Mutations in a nanobody modelled against 8-oxo-dGTP diphosphatase

Target, 8-oxo-dGTP diphosphatase from Alteromonadales: MTSIIVNVAVGVIKKNNALFICKRANDQHQGGLWEFPGGKIEAGESVFRALKRELQEEIGITIFSSSELLTIKHDYDDKTVKLNVHVVSNFSGEAHGAEGQDNAWVSIDELDNYEFPAANVDIISAIKAKYI

Starting nanobody (the binder), numbered sequentially along the chain: QVQLVESGGGLVQAGGSLRLSCAASRSIPIPDVMGWYRQAPGKQRELVADIRRGGSTNYADSVKGRFTIARDNAKNTAYLQMNSLKPEDTAVYYCNAIVFLGIDVDLWGQGTQVTVSS

In silico complex, binder last:
């Protein structure tokens, strides 16, 4: 059986030189990792429609457009996970933790002060290459 | 293709020690969480210990003070030091890893037998 492809939409929400990031929930005394908002792309859904749905749900904004930054693939025995990373700078509403999560606007040159999942290193590198 | 490989199991007398290792393939991202679960015959799989990439740990009450989990991120490997072993520690021990990719990717090893004789 061929591997199943799981598509994930990742939103780099940009306002001037700052990006909006959220903190993962965590059961331990130490804080969780930080991440860019997004989620799984559902069947029949474009990357933009998935971002519009996920960003409204998670951070309370309505987006009007997005542009591709990069696509990242990770191959596992039973599936391939594709991260479809888009920059979003055209939106309405005030980004916040609509699900109760901690959040922050962080300037690009301060991203290294936050701990992200190991797989997000390429996303951070791409942001820096584009905007610094 | 095997993405997590356990080693270090075996037969040991009560009161003895074993060290389990779990190597994650370098073809996968460094897991954000690595851990060990165990399953005795006829019983449900239970958490033994886990460790986050930043070093924070979690242990089952039944192993606190006897087992120590550690990881070496440069080698993509986790270790479980098991001291003061008891017959009730007898089980198949499974390495588990979680990679955060906007979804949680949950990986399991094939398991290694630990048998503690009285």
């Amino acid at each position: 059986m061929t591997s199943i492809i799981v598509n994930v939409a990742v939103g780099v929400i940009k306002k001037n030189n700052a990006l909006f990031i959220c903190k993962r929930a965590n059961d331990q005394h130490q804080g969780g990792l930080w991440e860019f908002p997004g989620g799984k792309i559902e069947a029949g859904e474009s990357v933009f429609r998935a971002l519009k749905r996920e960003l409204q749900e998670e951070i309370g904004i309505t987006i009007f457009s997005s542009s591709e930054l990069l696509t990242i693939k990770h191959d596992y025995d039973d599936k391939t996970v594709k991260l479809n990373v888009h920059v979003v700078s055209n939106f309405s509403g005030e980004a916040h933790g609509a699900e109760g999560q901690d959040n922050a606007w962080v300037s690009i040159d301060e991203l290294d002060n936050y701990e992200f999942p190991a797989a997000n290193v390429d996303i951070i590198s791409a942001i820096k290459a584009k905007y610094i | 293709q095997v993405q997590l490989v356990e080693s270090g199991g075996g037969l040991v007398q009560a009161g003895g020690s074993l060290r389990l290792s779990c190597a994650a393939s370098r073809s996968i991202p460094i897991p954000d969480v690595m851990g060990w679960y165990r399953q005795a015959p006829g019983k449900q799989r239970e958490l033994v210990a886990d460790i986050r990439r930043g070093g924070s740990t979690n242990y089952a009450d039944s192993v606190k003070g006897r087992f120590t989990i550690a990881r070496d991120n440069a080698k993509n490997t986790a270790y479980l030091q098991m001291n003061s072993l008891k017959p009730e520690d007898t089980a198949v021990y499974y390495c588990n890893a979680i990679v955060f990719l906007g979804i949680d990717v949950d990986l399991w090893g094939q398991g290694t037998q630990v048998t503690v004789s009285s």

No assay was performed, and all structures and effects on binding were computed.

In the first trial, Gly102 to Tyr in the binder's CDR3 raised predicted binding. Glycine had only grazed target Val8. Tyrosine packed against Val8, Val10, Glu35, Phe36, Gly38 and Leu83 and hydrogen-bonded to the Phe36 backbone, although binder Asp32 lost contact with target Leu33. The ring probably filled a largely nonpolar space that glycine had left empty. This variant became the incumbent, the best design so far and the basis for further mutation.

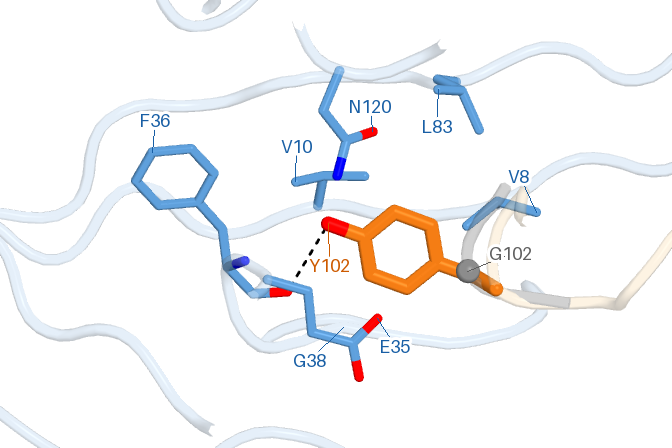
Gly102 to Tyr near target Val8, Val10, Glu35 and Phe36, with the old side chain gray, the new one orange and target residues blue. Throughout, dashed lines are the polar contacts of just the one model drawn; the discussion ignores those that don't recur across predictions.

With Pro29 to Ile in CDR1, computed affinity improved over the incumbent. Proline had rested on target His74, whereas isoleucine lay against His74 and the helical residues Ala118 and Ala119. Broader contact between a branched hydrocarbon and these small nonpolar residues apparently outweighed the loss of a hydrogen bond from binder Arg52 to the target Gly31 backbone. The mutation was carried forward.

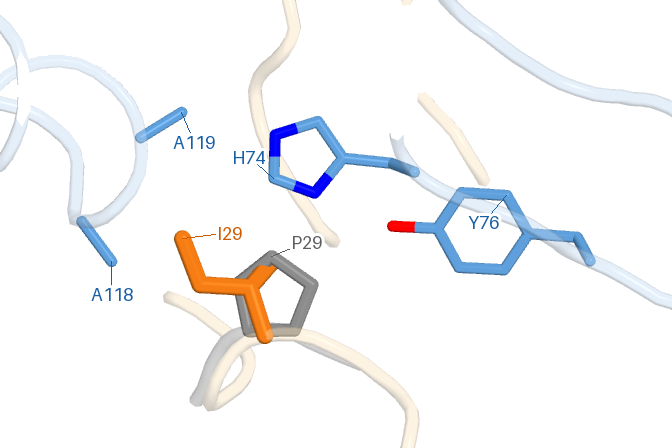
Pro29 to Ile beside target His74, Tyr76, Ala118 and Ala119.

For Ile98 to Val in CDR3, predicted binding held steady. Isoleucine had touched target His29, but the shorter valine made no consistent contact, and binder Phe100 also left His29. These contacts evidently mattered little, and the incumbent was retained.

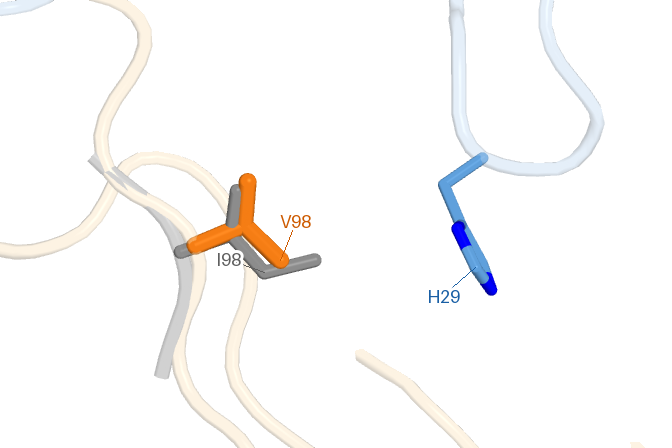
Ile98 to Val near target His29.

The modelled affinity of the Leu101 to Phe variant, also in CDR3, came out behind the incumbent's. Leucine had packed on target His74, Tyr76 and Val81. Phenylalanine kept His74 and Val81 and reached Leu83 and Ala119, but gave up Tyr76. A rigid ring may have fitted this strand surface less well than leucine, and the mutation was dropped.

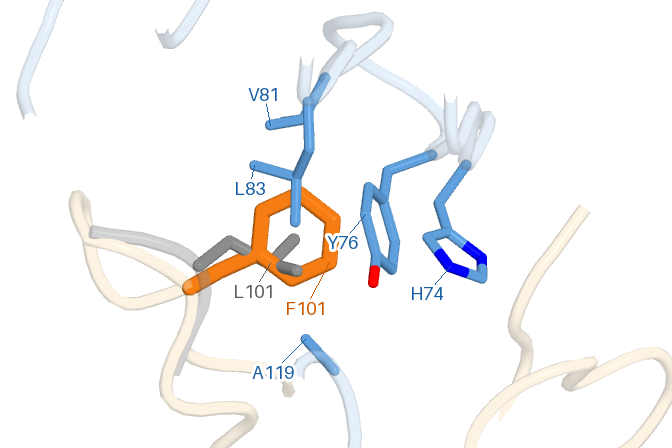
Leu101 to Phe among target His74, Tyr76, Val81, Leu83 and Ala119.

Relative to the incumbent, Arg53 to Phe in CDR2 made the predicted interaction weaker. Arginine had hydrogen-bonded to the target Phe116 backbone and leaned on Ala118, while phenylalanine, whose ring has no hydrogen-bond donor, found no stable partner. Binder Asp50 and Arg52 picked up target His29, but binder Gln3 and Ile28 lost target Asp77 and Tyr76, respectively. Arginine was kept.

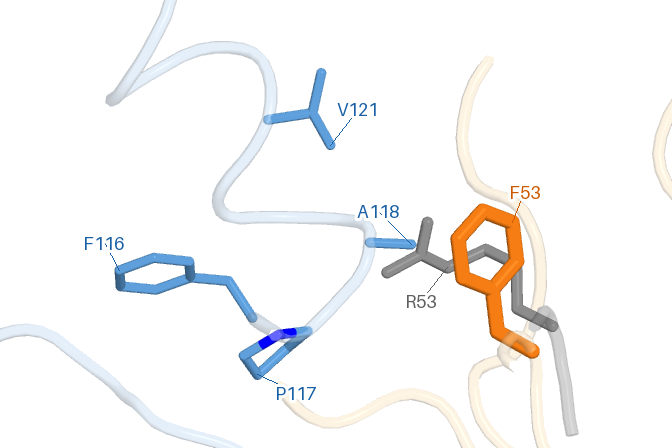
Arg53 to Phe beside target Phe116, Pro117 and Ala118.

The Ile30 to Ser variant, in CDR1, showed improved binding in the model and became the incumbent. Both side chains merely brushed target Ala118, and binder Phe100 lost its contact with target His29, so the contacts did not explain the gain. A small polar residue may have suited a loop position with so little to pack against.

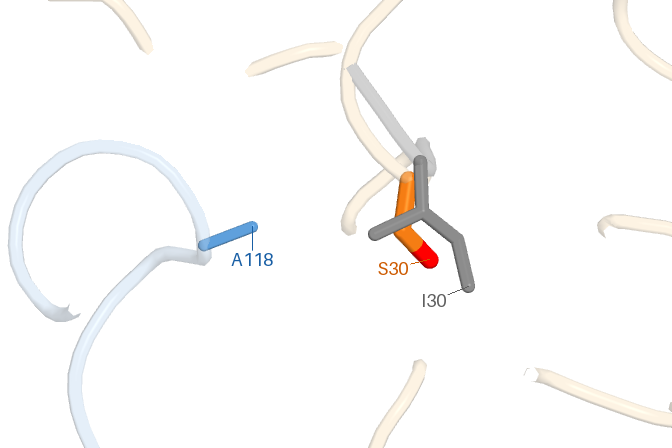
Ile30 to Ser near target Ala118.

Predicted binding dropped with Ser30 to Asn, which was discarded. Asparagine, like serine, scarcely reached target Ala118, but binder Ile28 came away from target Tyr76, and binder Ile29 from target Ala118 and Ala119. The larger side chain may have unsettled its neighbours in CDR1.

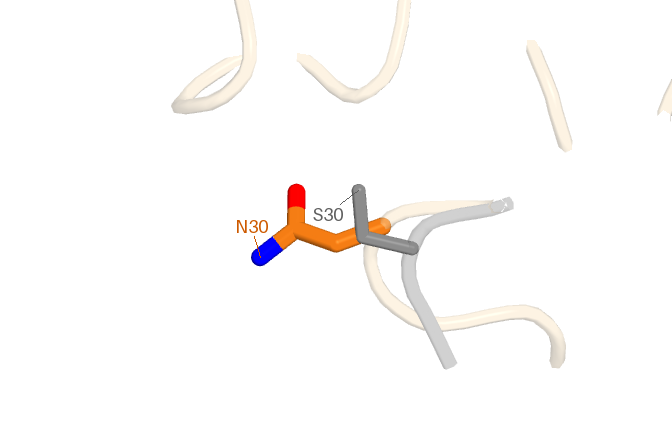
Ser30 to Asn, with no target residue close enough to be drawn.

In silico, the affinity of the CDR3 variant Val105 to Phe declined sharply, leaving the incumbent in place. Valine had packed against target Tyr76 and Lys79, whereas phenylalanine retained only Tyr76. The ring was probably too bulky to sit against both, although this one loss hardly accounted for so large a decline.

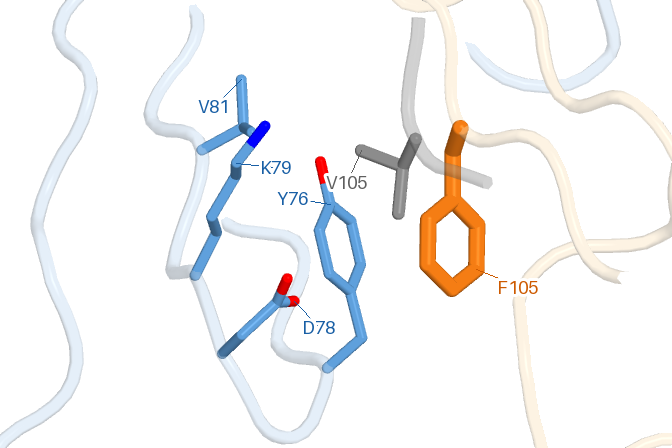
Val105 to Phe beside target Tyr76, Asp78, Lys79 and Val81.

For Ser30 to His, modelled binding deteriorated, and serine was kept. Contact with target Ala118 was marginal before and after, offering no explanation. Serine had now outperformed isoleucine, asparagine and histidine, consistent with a preference for small size rather than polarity alone.

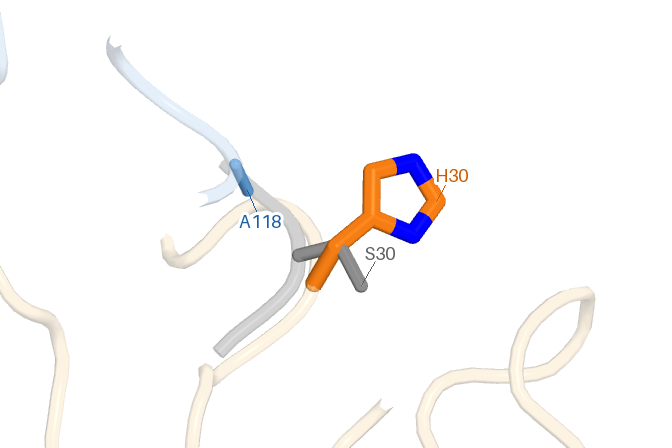
Ser30 to His near target Ala118.

The predicted affinity of the CDR1 variant Asp32 to Phe came out far behind the incumbent's. Aspartate had packed on target Pro117 and hydrogen-bonded to the backbone of Ala118, at the start of a helix, where exposed amide groups commonly favor a carboxylate. Phenylalanine could offer no such bond. The complex could not be modelled with confidence, and the mutation was dropped.

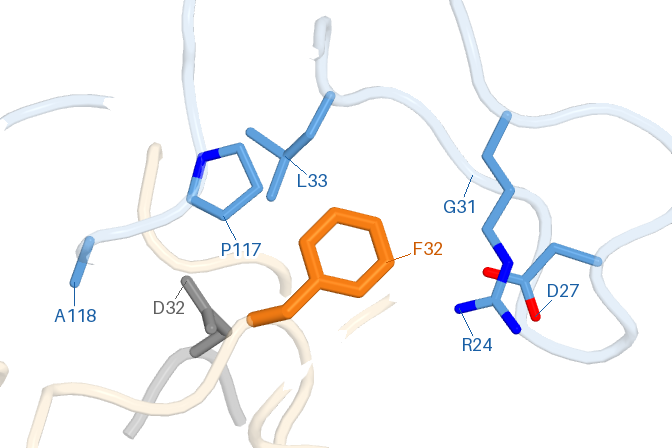
Asp32 to Phe near target Arg24, Leu33, Pro117 and Ala118.

Asp32 to Trp made the computed interaction much weaker and was also discarded. Tryptophan lay against target Arg24 instead of Pro117 and Ala118. Binder Arg53 lost its bond to target Phe116, and binder Phe100 and Tyr102 lost target Leu33 and Glu35, respectively. New contacts elsewhere, including binder Gln1 with target Asp77, did not compensate, suggesting that the aspartate helped to position the surrounding interface.

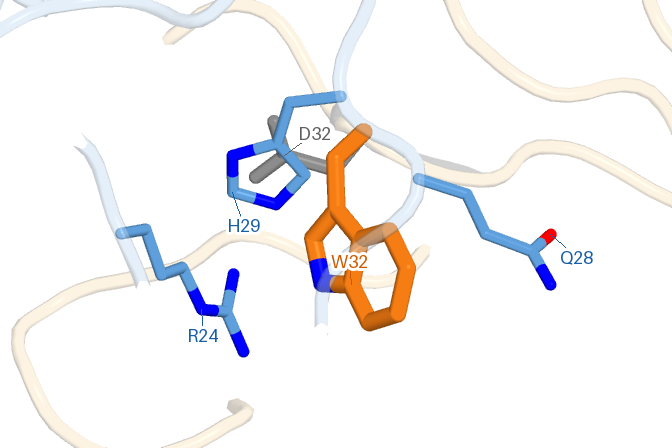
Asp32 to Trp near target Arg24, Gln28 and His29, with the old binder superimposed on the new pose.

The Tyr102 to Phe variant showed reduced predicted binding. In the incumbent, tyrosine hydrogen-bonded to both the target Phe36 backbone and Asn120. Phenylalanine still packed on Val8, Val10, Glu35 and Phe36, but lost both bonds and the contact with Gly38. Because the two residues differ only by a hydroxyl, this trial indicated that the polar tip contributed alongside the ring. Tyrosine was retained.

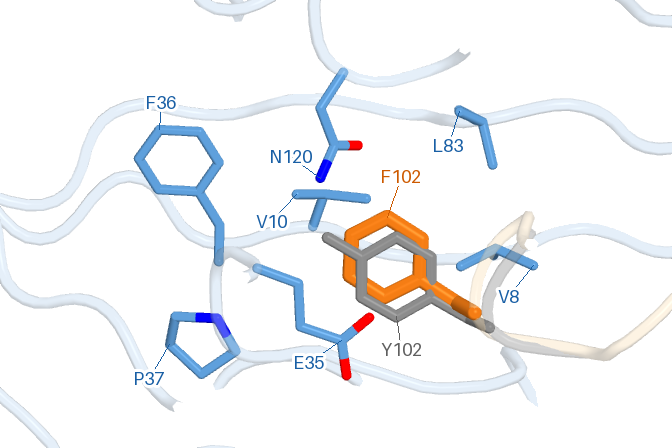
Tyr102 to Phe among target Val8, Val10, Glu35, Phe36 and Asn120.

Modelled binding dropped steeply with Asp32 to Ile, and the incumbent stood. Isoleucine gave up the aspartate's hold on target Pro117 and Ala118, only skimming Arg24 and Asp27, and the binder shifted. Binder Ser30 bonded to the Ala118 backbone and binder Arg53 formed a salt bridge with target Glu115, but binder Ile28 and Ile29 lost packing on the target. Since isoleucine is much smaller than the aromatic residues, bulk alone was an unlikely cause.

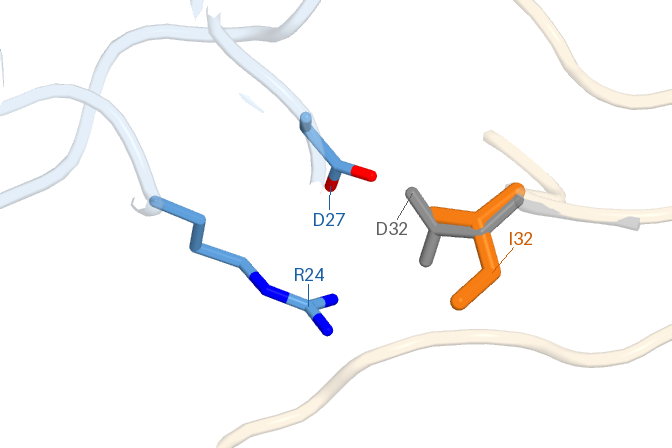
Asp32 to Ile near target Arg24 and Asp27, with the old binder superimposed on the new pose.

With Asp32 to Met, computed affinity fell far below the incumbent's. Methionine settled on target Asp27, Gly31 and Gly32, away from Pro117 and Ala118. Binder Arg53 exchanged target Phe116 and Ala118 for Leu33 and Glu115, and binder Phe100 lost Leu33. Even a flexible side chain did not replace aspartate, which pointed to a need for its short, polar reach to the backbone. Aspartate was kept.

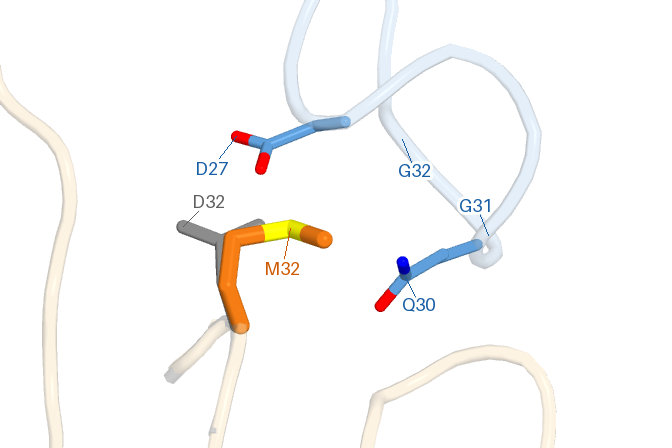
Asp32 to Met near target Asp27, Gln30, Gly31 and Gly32, with the old binder superimposed on the new pose.

For Arg53 to Gln, predicted binding deteriorated, and the mutation was not adopted. Glutamine lost the hydrogen bond to the target Phe116 backbone and kept only a glancing contact with Ala118, while binder Gln1 gained target Asp77. Although glutamine can donate hydrogen bonds, it was probably too short to make this one.

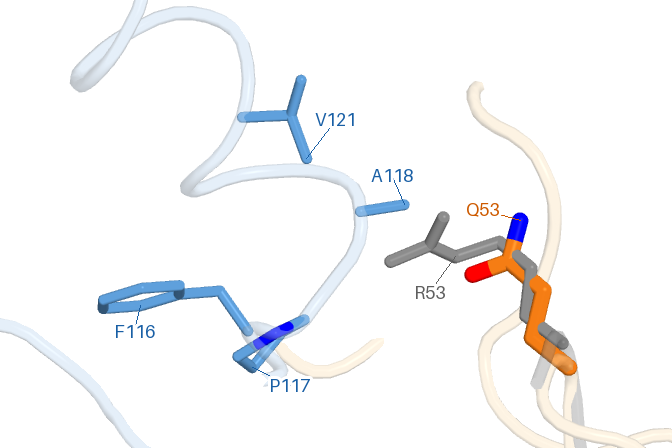
Arg53 to Gln beside target Phe116, Pro117 and Ala118.

The modelled affinity of the CDR3 variant Phe100 to Asp came out far behind the incumbent's, which remained the best. Phenylalanine had packed against target Arg24, Leu33 and Pro117, whereas the aspartate variant gave no reliable binding pose. Despite the nearby positive charge, this site appeared to require a broad nonpolar surface that a carboxylate could not supply.

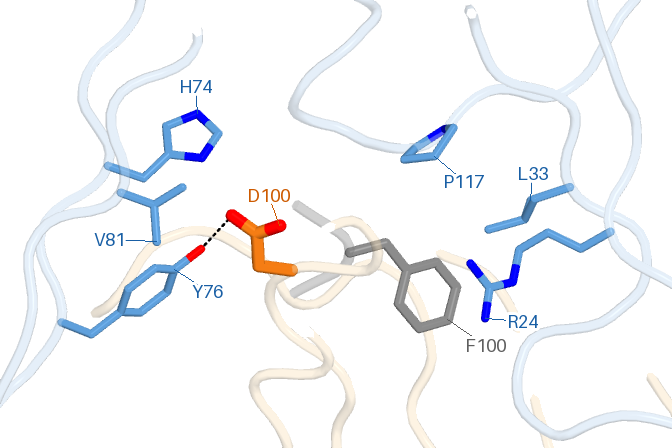
Phe100 to Asp near target Arg24, Leu33 and Pro117.

Relative to the incumbent, Arg53 to Lys made the predicted interaction weaker, and arginine was retained. Lysine preserved the positive charge and the packing on target Ala118, and binder Gln3 gained a hydrogen bond to the target Asp75 backbone. The bond to Phe116 was lost, however, as with phenylalanine and glutamine. The reach and geometry of the guanidinium group therefore seemed to matter more than charge alone.

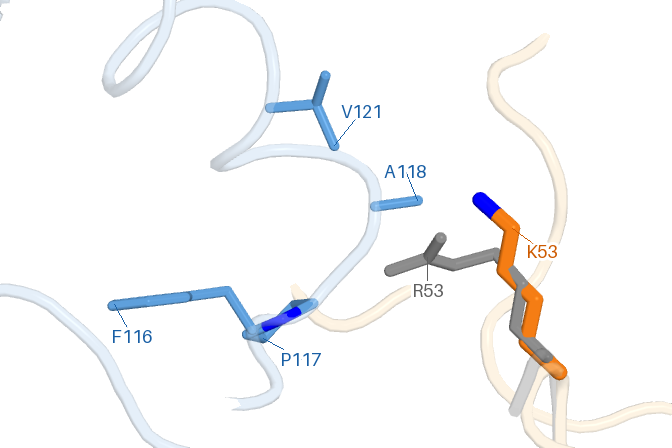
Arg53 to Lys beside target Phe116, Pro117 and Ala118.

The best design overall combined Pro29 to Ile, Ile30 to Ser and Gly102 to Tyr. It was predicted to bind far better than the starting nanobody, with moderate confidence in the modelled interface.

Final nanobody: QVQLVESGGGLVQAGGSLRLSCAASRSIISPDVMGWYRQAPGKQRELVADIRRGGSTNYADSVKGRFTIARDNAKNTAYLQMNSLKPEDTAVYYCNAIVFLYIDVDLWGQGTQVTVSS

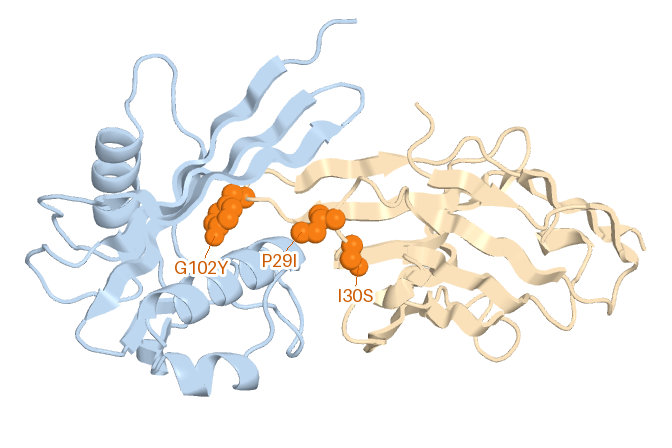
The final complex, with the target pale blue, the binder pale orange and the side chains that differ from the start shown as orange spheres.

The predictions favored a binder that combined well-fitted nonpolar packing with specific hydrogen bonds to the target backbone. In CDR3, position 102 called for a hydroxyl-bearing ring that covered target Val8, Val10 and Glu35 and bonded to Phe36 and Asn120, and position 100 for a nonpolar ring against Arg24, Leu33 and Pro117. Aliphatic residues suited binder positions 101 and 105 near target Tyr76, and position 29 between target His74 and Ala118. Binder Asp32 and Arg53 anchored the backbone at target Ala118 and Phe116, respectively, while position 30 did best with a small serine. Binder Gln3, Ile28, Ile103 and Leu107 added packing, and Asp104 formed a salt bridge with target Arg24, but none of these was varied. The predictions disfavored hydrophobic residues at 32, aspartate at 100, phenylalanine at 101 or 105, larger side chains at 30, and loss of either the Tyr102 hydroxyl or the Arg53 guanidinium.